User: Which surface of the target, a bacterial protein-tyrosine-phosphatase, does this antibody Fv cover?

The target is: MIQVLFVCLGNICRSPMAEGIFQALLQAQKLHTVMSCDSAGTANYHPGMAPDHRTLKVLKSRGIHTAHRARQVLHSDFQTFDFMVAMDDSNHQHLQRMFQSANNPLSQIVRMIDFISPADNPQAHREIPDPYYGDLNDFEEVFALLSPGCQALLTHIQNPR

The starting design is: VH: EVQLQQSGAEIVRSGASVKLSCAASGFTITDYFMHWVKQRPEQGLEWIGWIEPATGDTAYAPKFQGKATMTADTSSNTAYLQLSRLTSEDTAVYFCNGQSPRPRPELIRYWGQGTTLTVSS VL: DVLMTQTPLSLPVSLGDQASISCRSSQSLNNLILKKNLEWYLQKPGQSPKLLIYKVSIRASGVPDRFSGSGSGTDFTLKISRVEAEDLGVYYCFQLGPLSFTFGGGTKLEIK

Computed backbone of the complex, before any changes:
């Protein structure tokens, strides 16, 4: 089974949204028996909490439901997950530092933004923006980036370059 | 303690149907994929299909479409395999196994002990 | 459908020998899902299959390090560096596809 971890700061906004989108894509394509995903945070701000209610609202409006509970990235995750997908540059740098101290790591660390074409990123975002201090429209904008990003990531995993 | 307890050996007449059971303890089948595997004497292992008890979704190997029907009863925590229009070719041991859908450090697969089915003429 | 062909069908060995079992797919497994979803099992008489290797090369918990898996594309190999009596039985490769799962035909590891 190919295992994918989506990573943001607090694991309540961006990474649970990406997890929900990716899981829905897996189920729609009958790939959920050979792939799985989870999400985690670089910080331990919200352990055991459900995703932000605005993340849940955006997902629910597309028929996506999640039982995810927030957690921090562990060093053992680098032996579990084939891909670790950073939402922003800070997440990416944190994962790279953990990778260097992990025991026999197998994970590929990638950035979500690198899977989003210019056509799907008309504002030219360099990373997935953190919507935490914004409103529902900021969460909708994050969804609009993550949806094509998750599809392109899934295509990449199936046909690596 | 995790266990998959399969139903006892069956002797069934050609042309009839049979329903084999796989009862889980120590885990909840709605959190897993449940697979069925056939093993004829001298023929090796054949994958029949999987069921996702949480959704009722299934997939079957082409050879078993129309032959096998997988169901699950979440209240009894039990998966079922029904085989129809039995022939001597259906004489085999049938295994169930549970596959975790969640990311884990190690691959988790629980195997039942197998059920011997004998189809008599 | 992906067909998995195992060779040899029977592998007679002496205890302490190195053993090598081959599994070949009918289609290239260059897709990462297909490439990473290959497993090896050992089945002893009257028992359920026991997982040895998953993701081509990762040993399952409790499996001795004398077992190793490798391969890519169409060709996959299970090696036993020094065969012990408990290693005797039938070995199967297993490909996990999105809608279809396929066992190899099996290889019987037995004493000369």
């Amino acid at each position: 089974m190919i295992q994918v971890l989506f990573v943001c700061l607090g694991n309540i906004c961006r990474s649970p949204m990406a997890e929900g989108i990716f899981q829905a894509l897996l189920q729609a394509q009958k790939l959920h028996t050979v792939m799985s995903c989870d999400s985690a945070g670089t910080a331990n701000y919200h352990p055991g909490m459900a995703p932000d209610h605005r993340t849940l609202k955006v997902l629910k409006s597309r028929g996506i439901h999640t039982a995810h509970r927030a957690r921090q990235v562990l060093h053992s995750d680098f032996q579990t997950f084939d891909f670790m997908v950073a939402m922003d540059d800070s997440n990416h740098q944190h994962l790279q530092r953990m990778f260097q101290s992990a025991n026999n790591p197998l994970s590929q660390i990638v950035r979500m933004i690198d899977f989003i074409s210019p056509a799907d990123n008309p504002q030219a975002h360099r990373e997935i923006p953190d919507p935490y201090y914004g409103d529902l429209n900021d969460f909708e904008e994050v969804f609009a980036l993550l949806s094509p990003g998750c599809q392109a990531l899934l295509t990449h995993i199936q046909n690596p370059r | 303690e995790v266990q998959l307890q399969q139903s006892g050996a069956e002797i069934v007449r050609s042309g009839a149907s049979v329903k084999l059971s796989c009862a889980a303890s120590g885990f909840t089948i709605t959190d897993y994929f449940m697979h069925w595997v056939k093993q004829r004497p001298e023929q090796g292992l054949e994958w029949i299909g999987w069921i996702e008890p949480a959704t009722g979704d299934t997939a079957y190997a082409p050879k078993f479409q129309g032959k096998a029907t997988m169901t699950a009863d979440t209240s009894s925590n039990t998966a079922y395999l029904q085989l129809s229009r039995l022939t001597s070719e259906d004489t085999a041991v049938y295994f169930c196994n549970g596959q975790s859908p969640r990311p884990r450090p190690e691959l988790i697969r629980y195997w039942g002990q197998g059920t011997t089915l004998t189809v008599s003429s | 459908d992906v067909l998995m062909t195992q060779t040899p069908l029977s592998l007679p060995v002496s205890l302490g020998d190195q053993a090598s079992i081959s599994c070949r797919s009918s289609q290239s497994l260059n897709n990462l899902i297909l490439k990473k979803n290959l497993e090896w099992y050992l089945q002893k008489p009257g028992q359920s299959p026991k997982l040895l290797i998953y993701k081509v090369s990762i040993r399952a918990s409790g499996v001795p390090d004398r077992f190793s898996g490798s391969g890519s594309g169409t060709d996959f190999t299970l090696k036993i560096s020094r065969v012990e009596a408990e290693d005797l039985g039938v070995y199967y490769c297993f490909q996990l596809g999105p809608l279809s799962f396929t066992f190899g035909g099996g290889t019987k590891l037995e004493i000369k």

Expert: It covers the target's N-terminal strand, the neighbouring strand and the loop leading into it (Lys30 to Cys37), and nearby patches around Asp82 and Ile157. Numbering runs sequentially along each chain, without an antibody scheme. All structures here are computed, and every verdict on binding comes from a prediction about the interface rather than a measurement.

User: Heavy Pro101, in CDR-H3, only grazes target Met1 and Ser36. Hypothetically, would heavy p.Pro101Lys make binding worse or better?

Expert: Better, by prediction, so this becomes the working design. Lys101 merely brushes target Ser36, which does not explain the gain. Removing proline may let the loop settle differently.

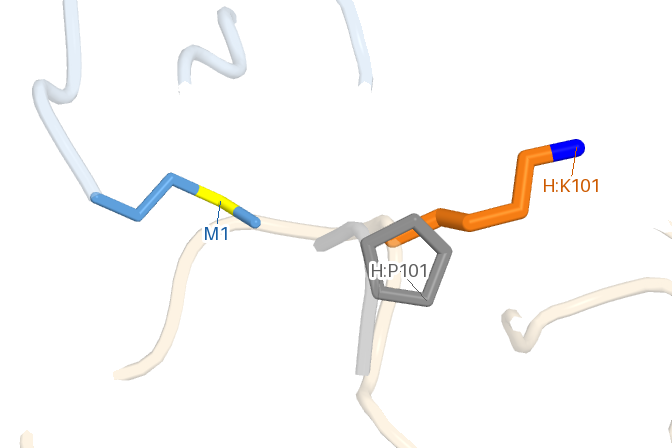
Heavy p.Pro101Lys near target Met1, with the old side chain gray, the new one orange and target residues blue. Dashes in these pictures mark polar contacts in a single prediction; the text counts only contacts that most of the models share.

User: Heavy Pro103 rests against target Gln3, Ser36, Cys37, Asp38 and Phe81, while light Leu96 skims target Val34. Is heavy p.Pro103Asn/light p.Leu96Phe an upgrade?

Expert: No, a predicted downgrade, so the working design stays. Asn103 hydrogen-bonds to target Ser36 but leaves Cys37 and Asp38, and Phe96 presses on target Val34. Hydrogen bonds from heavy Arg104 to target Gln3 and light Asn37 to target Val34 disappear. Either replacement could be unsettling its neighbours.

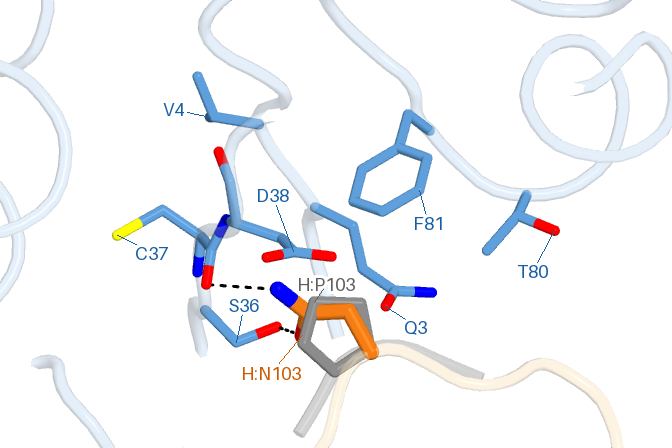
Heavy p.Pro103Asn beside target Gln3, Ser36, Cys37, Asp38 and Phe81.

User: Heavy Ser100 hardly touches target Met1, and heavy Arg104 hydrogen-bonds through its backbone to target Gln3. Is the heavy p.Ser100Pro/p.Arg104Gln variant predicted to bind more strongly?

Expert: Yes, it appears to bind much more strongly, and both replacements are kept. Pro100 and Gln104 repeat the old contacts, while heavy Arg102 gains a salt bridge with target Asp38. A stiffer or less positively charged loop may sit more favorably, but neither replacement can be credited alone.

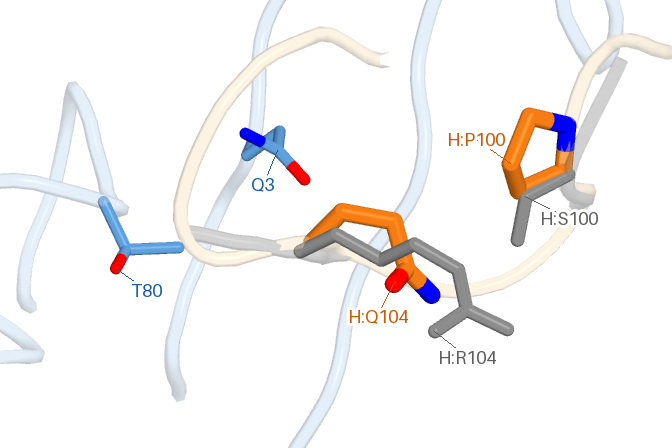
Heavy p.Ser100Pro/p.Arg104Gln with target Gln3 and Thr80.

User: Light Asn31, in CDR-L1, lies against target Gln158 and hydrogen-bonds to its backbone. Would light p.Asn31Ser hypothetically weaken or strengthen binding?

Expert: Neither, in the prediction, so Asn31 stays. The shorter serine only skims target Ile157, Gln158 and Pro160, and light Lys36 loses a backbone hydrogen bond with target Met1. These bonds apparently contribute little.

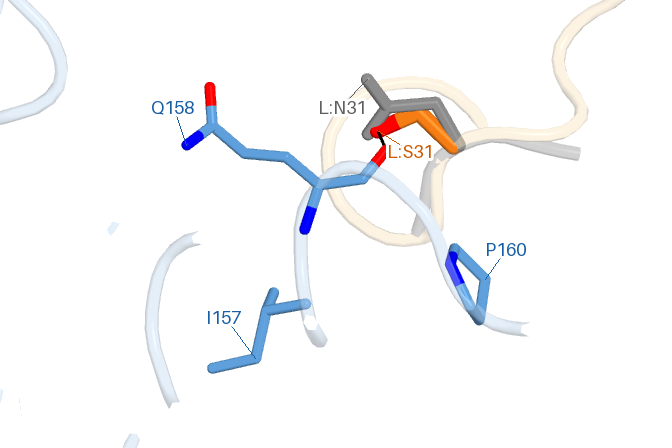
Light p.Asn31Ser beside target Ile157, Gln158 and Pro160.

User: Is heavy p.Pro103Asn/p.Pro105Lys/light p.Leu32Ile/p.Leu96Ser an upgrade? Pro103 holds the same patch as before, and Pro105 grazes target Gln79 and Thr80. Leu32 nestles against target Phe83, Ile157 and Pro160, sharing a backbone hydrogen bond with Ile157. Leu96 brushes target Thr33 and Val34.

Expert: No, a large predicted downgrade, and it is dropped. Asn103 hydrogen-bonds to target Ser36 and the Cys37 backbone, while Lys105 and Ser96 make only glancing contact. Ile32 reaches target Ile2 but gives up Pro160 and the backbone bond. Losing two prolines could loosen CDR-H3, and isoleucine's branching could shift CDR-L1; this trial cannot separate those effects.

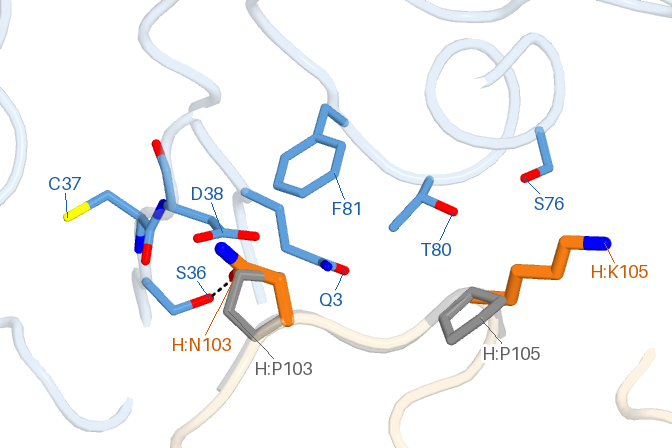
Heavy p.Pro103Asn/p.Pro105Lys near target Gln3, Ser36, Cys37, Thr80 and Phe81.

User: Heavy Gln99 lies against target Met1 and hydrogen-bonds to the Thr33 backbone. Heavy Gln104 has its backbone bond to target Gln3. Is heavy p.Gln99Arg/p.Gln104Pro predicted to bind more strongly?

Expert: No, it appears to bind far more weakly and is discarded. Neither new residue keeps a steady contact, and the salt bridge from heavy Arg102 to target Asp38 goes too. Proline has no backbone NH to donate and restricts the loop, while arginine may be too long or too charged beside target Met1. Either could be responsible.

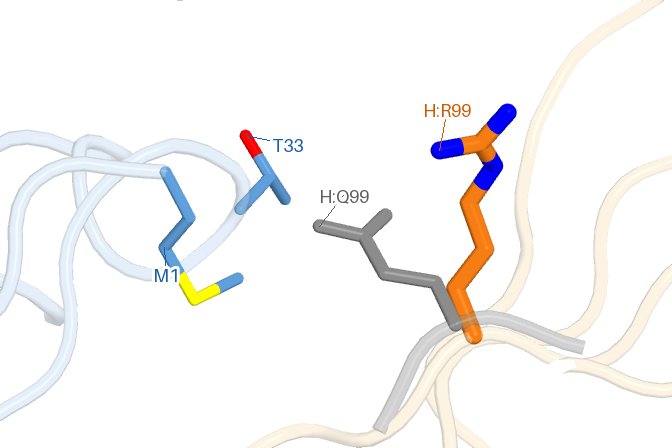
Heavy p.Gln99Arg with target Met1 and Thr33.

User: Heavy Gln99 still contacts target Met1 and Thr33, whereas light Leu29 has no steady partner. Hypothetically, is binding worse or better with heavy p.Gln99Tyr/light p.Leu29Val?

Expert: Better, as modelled, and both join the working design. Tyr99 lies against target Met1 and hydrogen-bonds to its backbone, while Val29 stays out of contact. Heavy Leu107 now meets target Met1 and Gln3, although heavy Pro103 leaves Gln3 and light Asn31 and Lys36 lose hydrogen bonds. An aromatic ring plausibly suits methionine, but an indirect effect of Val29 remains possible.

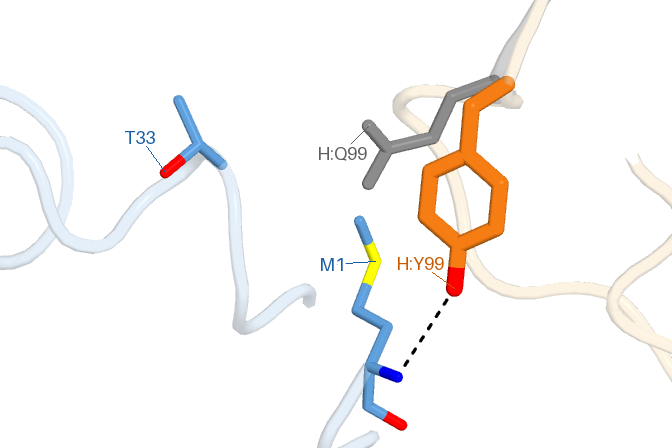
Heavy p.Gln99Tyr with target Met1 and Thr33.

User: Heavy Pro105 just reaches target Thr80, and heavy Leu107 sits against target Met1 and Gln3. Is heavy p.Pro105Lys/p.Leu107Tyr an upgrade?

Expert: No, it is computed to be a downgrade and is not kept. Lys105 meets target Ser76, and Tyr107 retains leucine's partners while hydrogen-bonding to target Ser36. The added contacts do not explain the decline; a floppier loop or the bulkier ring might.

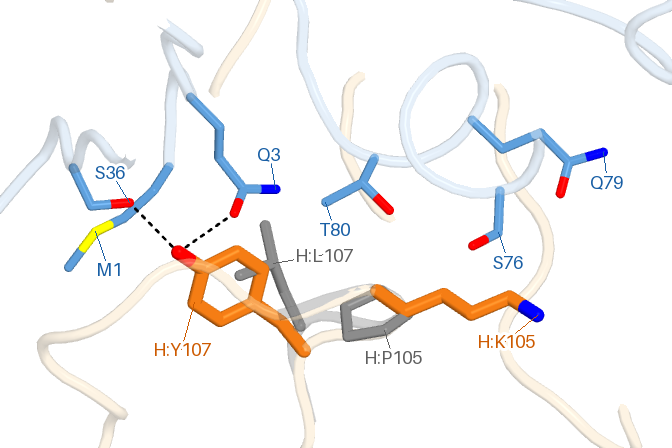
Heavy p.Pro105Lys/p.Leu107Tyr near target Met1, Gln3, Ser36, Ser76 and Thr80.

User: Light Leu32 touches target Phe83 and Ile157, and light Pro98, in CDR-L3, touches target Leu31. Is light p.Leu32Phe/p.Pro98Phe predicted to bind more strongly?

Expert: No, it appears to bind more weakly, so neither is adopted. Phe32 keeps target Phe83 but trades Ile157 for Ile2 and Pro160, and Phe98 stays on target Leu31. Light Lys36 loses its salt bridge with target Asp82. The hydrophobic patch may fit leucine's shape better, though losing the proline could also matter.

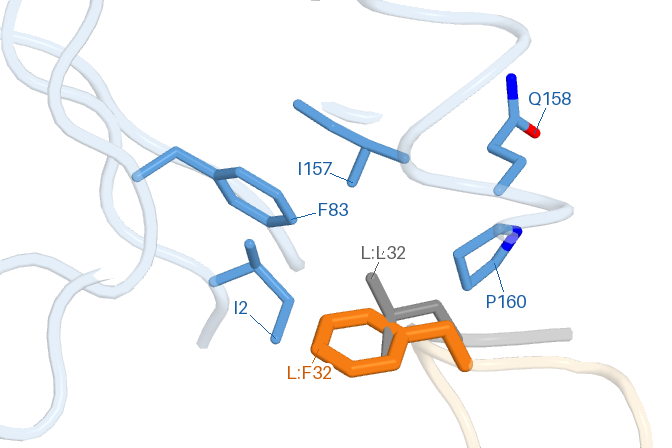
Light p.Leu32Phe among target Ile2, Phe83, Ile157 and Pro160.

User: Heavy Glu52, in CDR-H2, hydrogen-bonds to target His32. Would heavy p.Glu52Asp hypothetically hurt or help binding?

Expert: It is predicted to hurt, so Glu52 stays. Asp52 makes no steady contact. It has the same charge but is one carbon shorter, and probably falls short of the histidine in this setting.

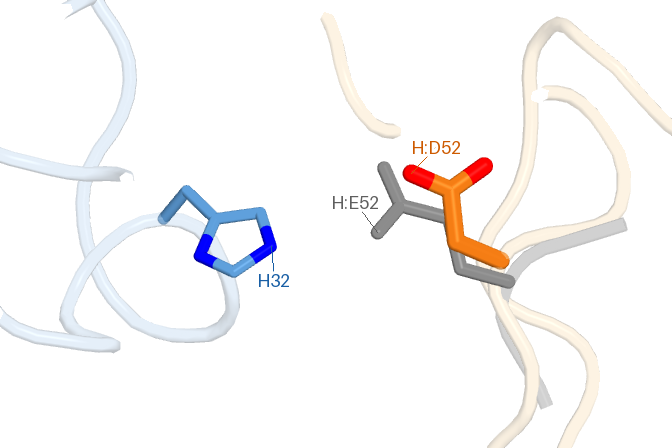
Heavy p.Glu52Asp beside target His32.

User: With heavy Glu52 bonded to target His32 and heavy Pro100 grazing target Met1, is heavy p.Glu52Ala/p.Pro100Ile an upgrade?

Expert: No, a steep predicted downgrade, and the working design is unchanged. Alanine's side chain cannot hydrogen-bond to the histidine, and Ile100 still only grazes target Met1. Heavy Leu107 leaves target Met1 and Gln3, and light Pro98 leaves target Leu31. The lost bond and a less constrained CDR-H3 may both contribute.

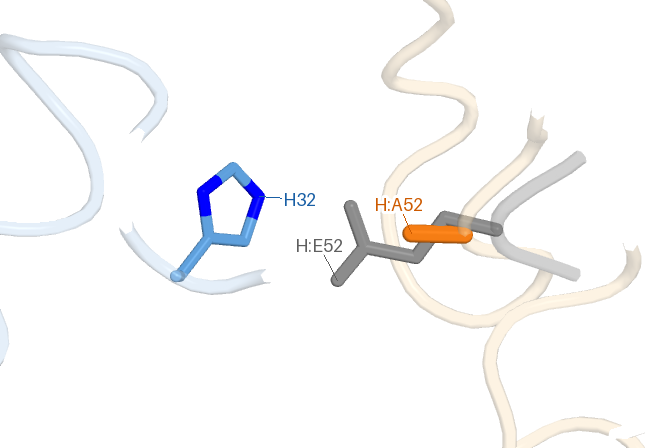
Heavy p.Glu52Ala beside target His32.

User: Heavy Pro103 now rests on target Ser36, Cys37 and Phe81, and heavy Leu107 on target Met1 and Gln3. Is heavy p.Pro103Ile/p.Leu107Thr predicted to bind more strongly?

Expert: No, it appears much weaker and is set aside. Ile103 leaves its patch and only brushes target Met1, Gln3 and Thr80. The smaller, more polar Thr107 has no steady contact, and heavy Gln104 loses its backbone bond. This suggests that the loop's fit needs more than hydrophobicity at 103, though Thr107 may share the blame.

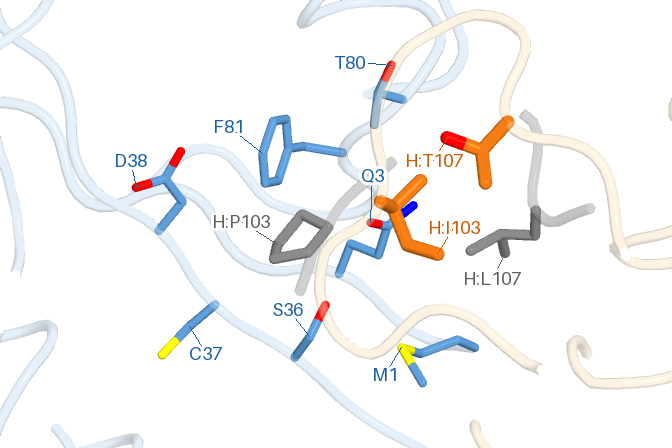
Heavy p.Pro103Ile/p.Leu107Thr near target Met1, Gln3, Ser36, Cys37 and Phe81.

User: Heavy Phe33, in CDR-H1, leans on target His32 and Thr33. Hypothetically, would heavy p.Phe33Ile make binding worse or better?

Expert: Neither worse nor better, by prediction, so it is not carried forward. Ile33 keeps target Thr33 and lets go of His32, suggesting that the ring's contact with histidine is dispensable.

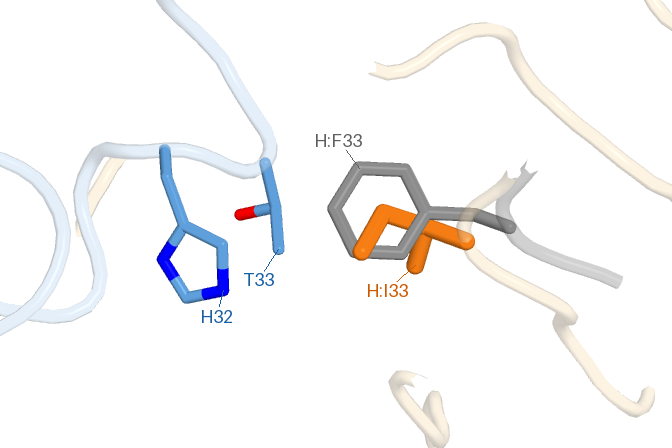
Heavy p.Phe33Ile with target His32 and Thr33.

User: Is heavy p.Phe33Ile/p.Glu52Asp/light p.Lys36Arg/p.Leu99Asp an upgrade? Phe33 touches target His32 and Thr33, and Glu52 bonds to that histidine. Lys36 lies against target Ile2 and forms a salt bridge with Asp82, while Leu99 has no steady contact.

Expert: Yes, a predicted upgrade, and all four enter the working design. Ile33 holds target Thr33, and this time Asp52 does hydrogen-bond to His32. Arg36 keeps target Ile2 without the salt bridge, and Asp99 stays out of contact. Heavy Trp50 and the backbone of heavy Thr58 now engage target Lys30. Perhaps the smaller residue at 33 lets CDR-H2 approach closely enough for aspartate, but no single replacement can be credited.

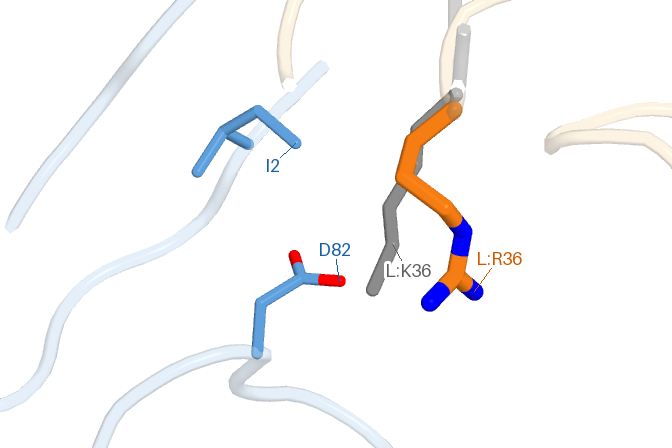
Light p.Lys36Arg with target Ile2 and Asp82.

User: Heavy Leu107 remains against target Met1 and Gln3. Is heavy p.Leu107Trp predicted to bind more strongly?

Expert: No, it appears to bind more weakly, so leucine stays. Trp107 touches the same residues. Elsewhere, heavy Pro103 gains target Asp38, light Lys55 bonds to the target's Thr80 backbone, and light Ile33 loses target Gln158. The large ring may nudge the binder into a less favorable position.

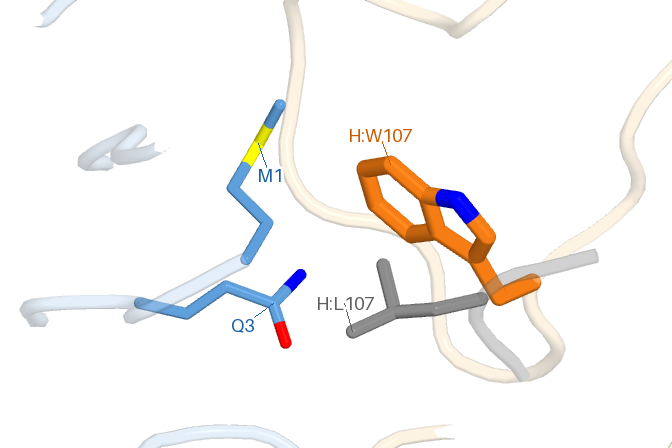
Heavy p.Leu107Trp with target Met1 and Gln3.

User: Hypothetically, is binding worse or better with heavy p.Pro103Leu/p.Pro105Thr/light p.Leu32Arg/p.Leu96Arg? Pro103 sits on target Ser36, Cys37 and Phe81, and Leu32 on target Phe83, Ile157 and Pro160, with its backbone bond to Ile157. Pro105 skims target Thr80, and Leu96 skims target Val34.

Expert: Far worse, in the prediction, and it is rejected. The binder cannot be placed reliably, so new contacts are unknown. Putting charges against hydrophobic surfaces while removing two loop prolines is a plausible cause.

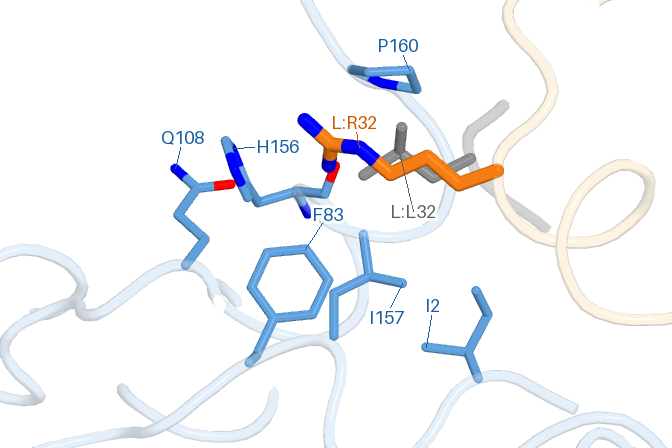
Light p.Leu32Arg near target Ile2, Phe83, Ile157 and Pro160.

User: Which design comes out best overall?

Expert: The one from trial 14, which has a confidently modelled interface and is predicted to bind far better than the start. It carries heavy p.Phe33Ile/p.Glu52Asp/p.Gln99Tyr/p.Ser100Pro/p.Pro101Lys/p.Arg104Gln and light p.Leu29Val/p.Lys36Arg/p.Leu99Asp.

Its sequence is: VH: EVQLQQSGAEIVRSGASVKLSCAASGFTITDYIMHWVKQRPEQGLEWIGWIDPATGDTAYAPKFQGKATMTADTSSNTAYLQLSRLTSEDTAVYFCNGYPKRPQPELIRYWGQGTTLTVSS VL: DVLMTQTPLSLPVSLGDQASISCRSSQSVNNLILKRNLEWYLQKPGQSPKLLIYKVSIRASGVPDRFSGSGSGTDFTLKISRVEAEDLGVYYCFQLGPDSFTFGGGTKLEIK

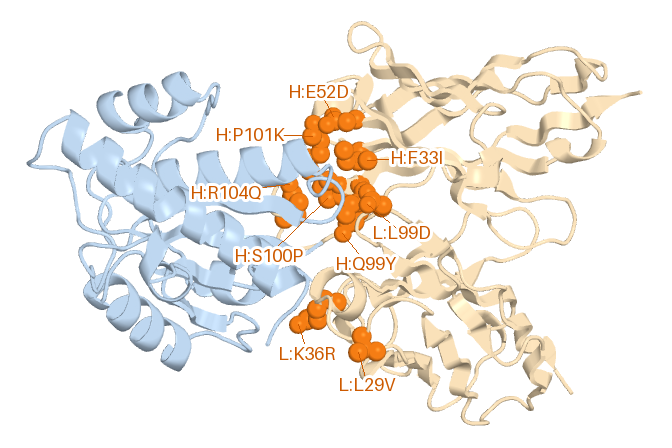
The whole final complex, with the target pale blue, the binder pale orange and side chains that differ from the start as orange spheres.

User: What does this target want from a binder?

Expert: The predictions favor a snug CDR-H3 around the target's N-terminus: heavy Tyr99 against Met1, a medium-sized hydrophobic residue such as heavy Leu107 against Met1 and Gln3, and heavy 104 bonding to Gln3 through its backbone. Heavy Pro103 covers target Ser36, Cys37 and Phe81.

They also favor an acidic side chain at heavy 52 that reaches target His32, with the best length depending on its surroundings, and light Leu32 against target Phe83, Ile157 and Pro160. Light Asn37 bonds to the target's Met1 and Val34 backbone and light Lys55 pairs with target Asp82, though neither is varied. Light 31 and heavy 33 tolerate smaller residues.

The predictions disfavor large aromatics at heavy 107. Variants that replace heavy Pro100, Pro103, Pro105 or light Leu32, or that combine arginine at heavy 99 with proline at heavy 104, also fare worse. Those replacements only appear in combinations, so treat them as cautions, and do not expect an extra contact to make up for a disturbed loop.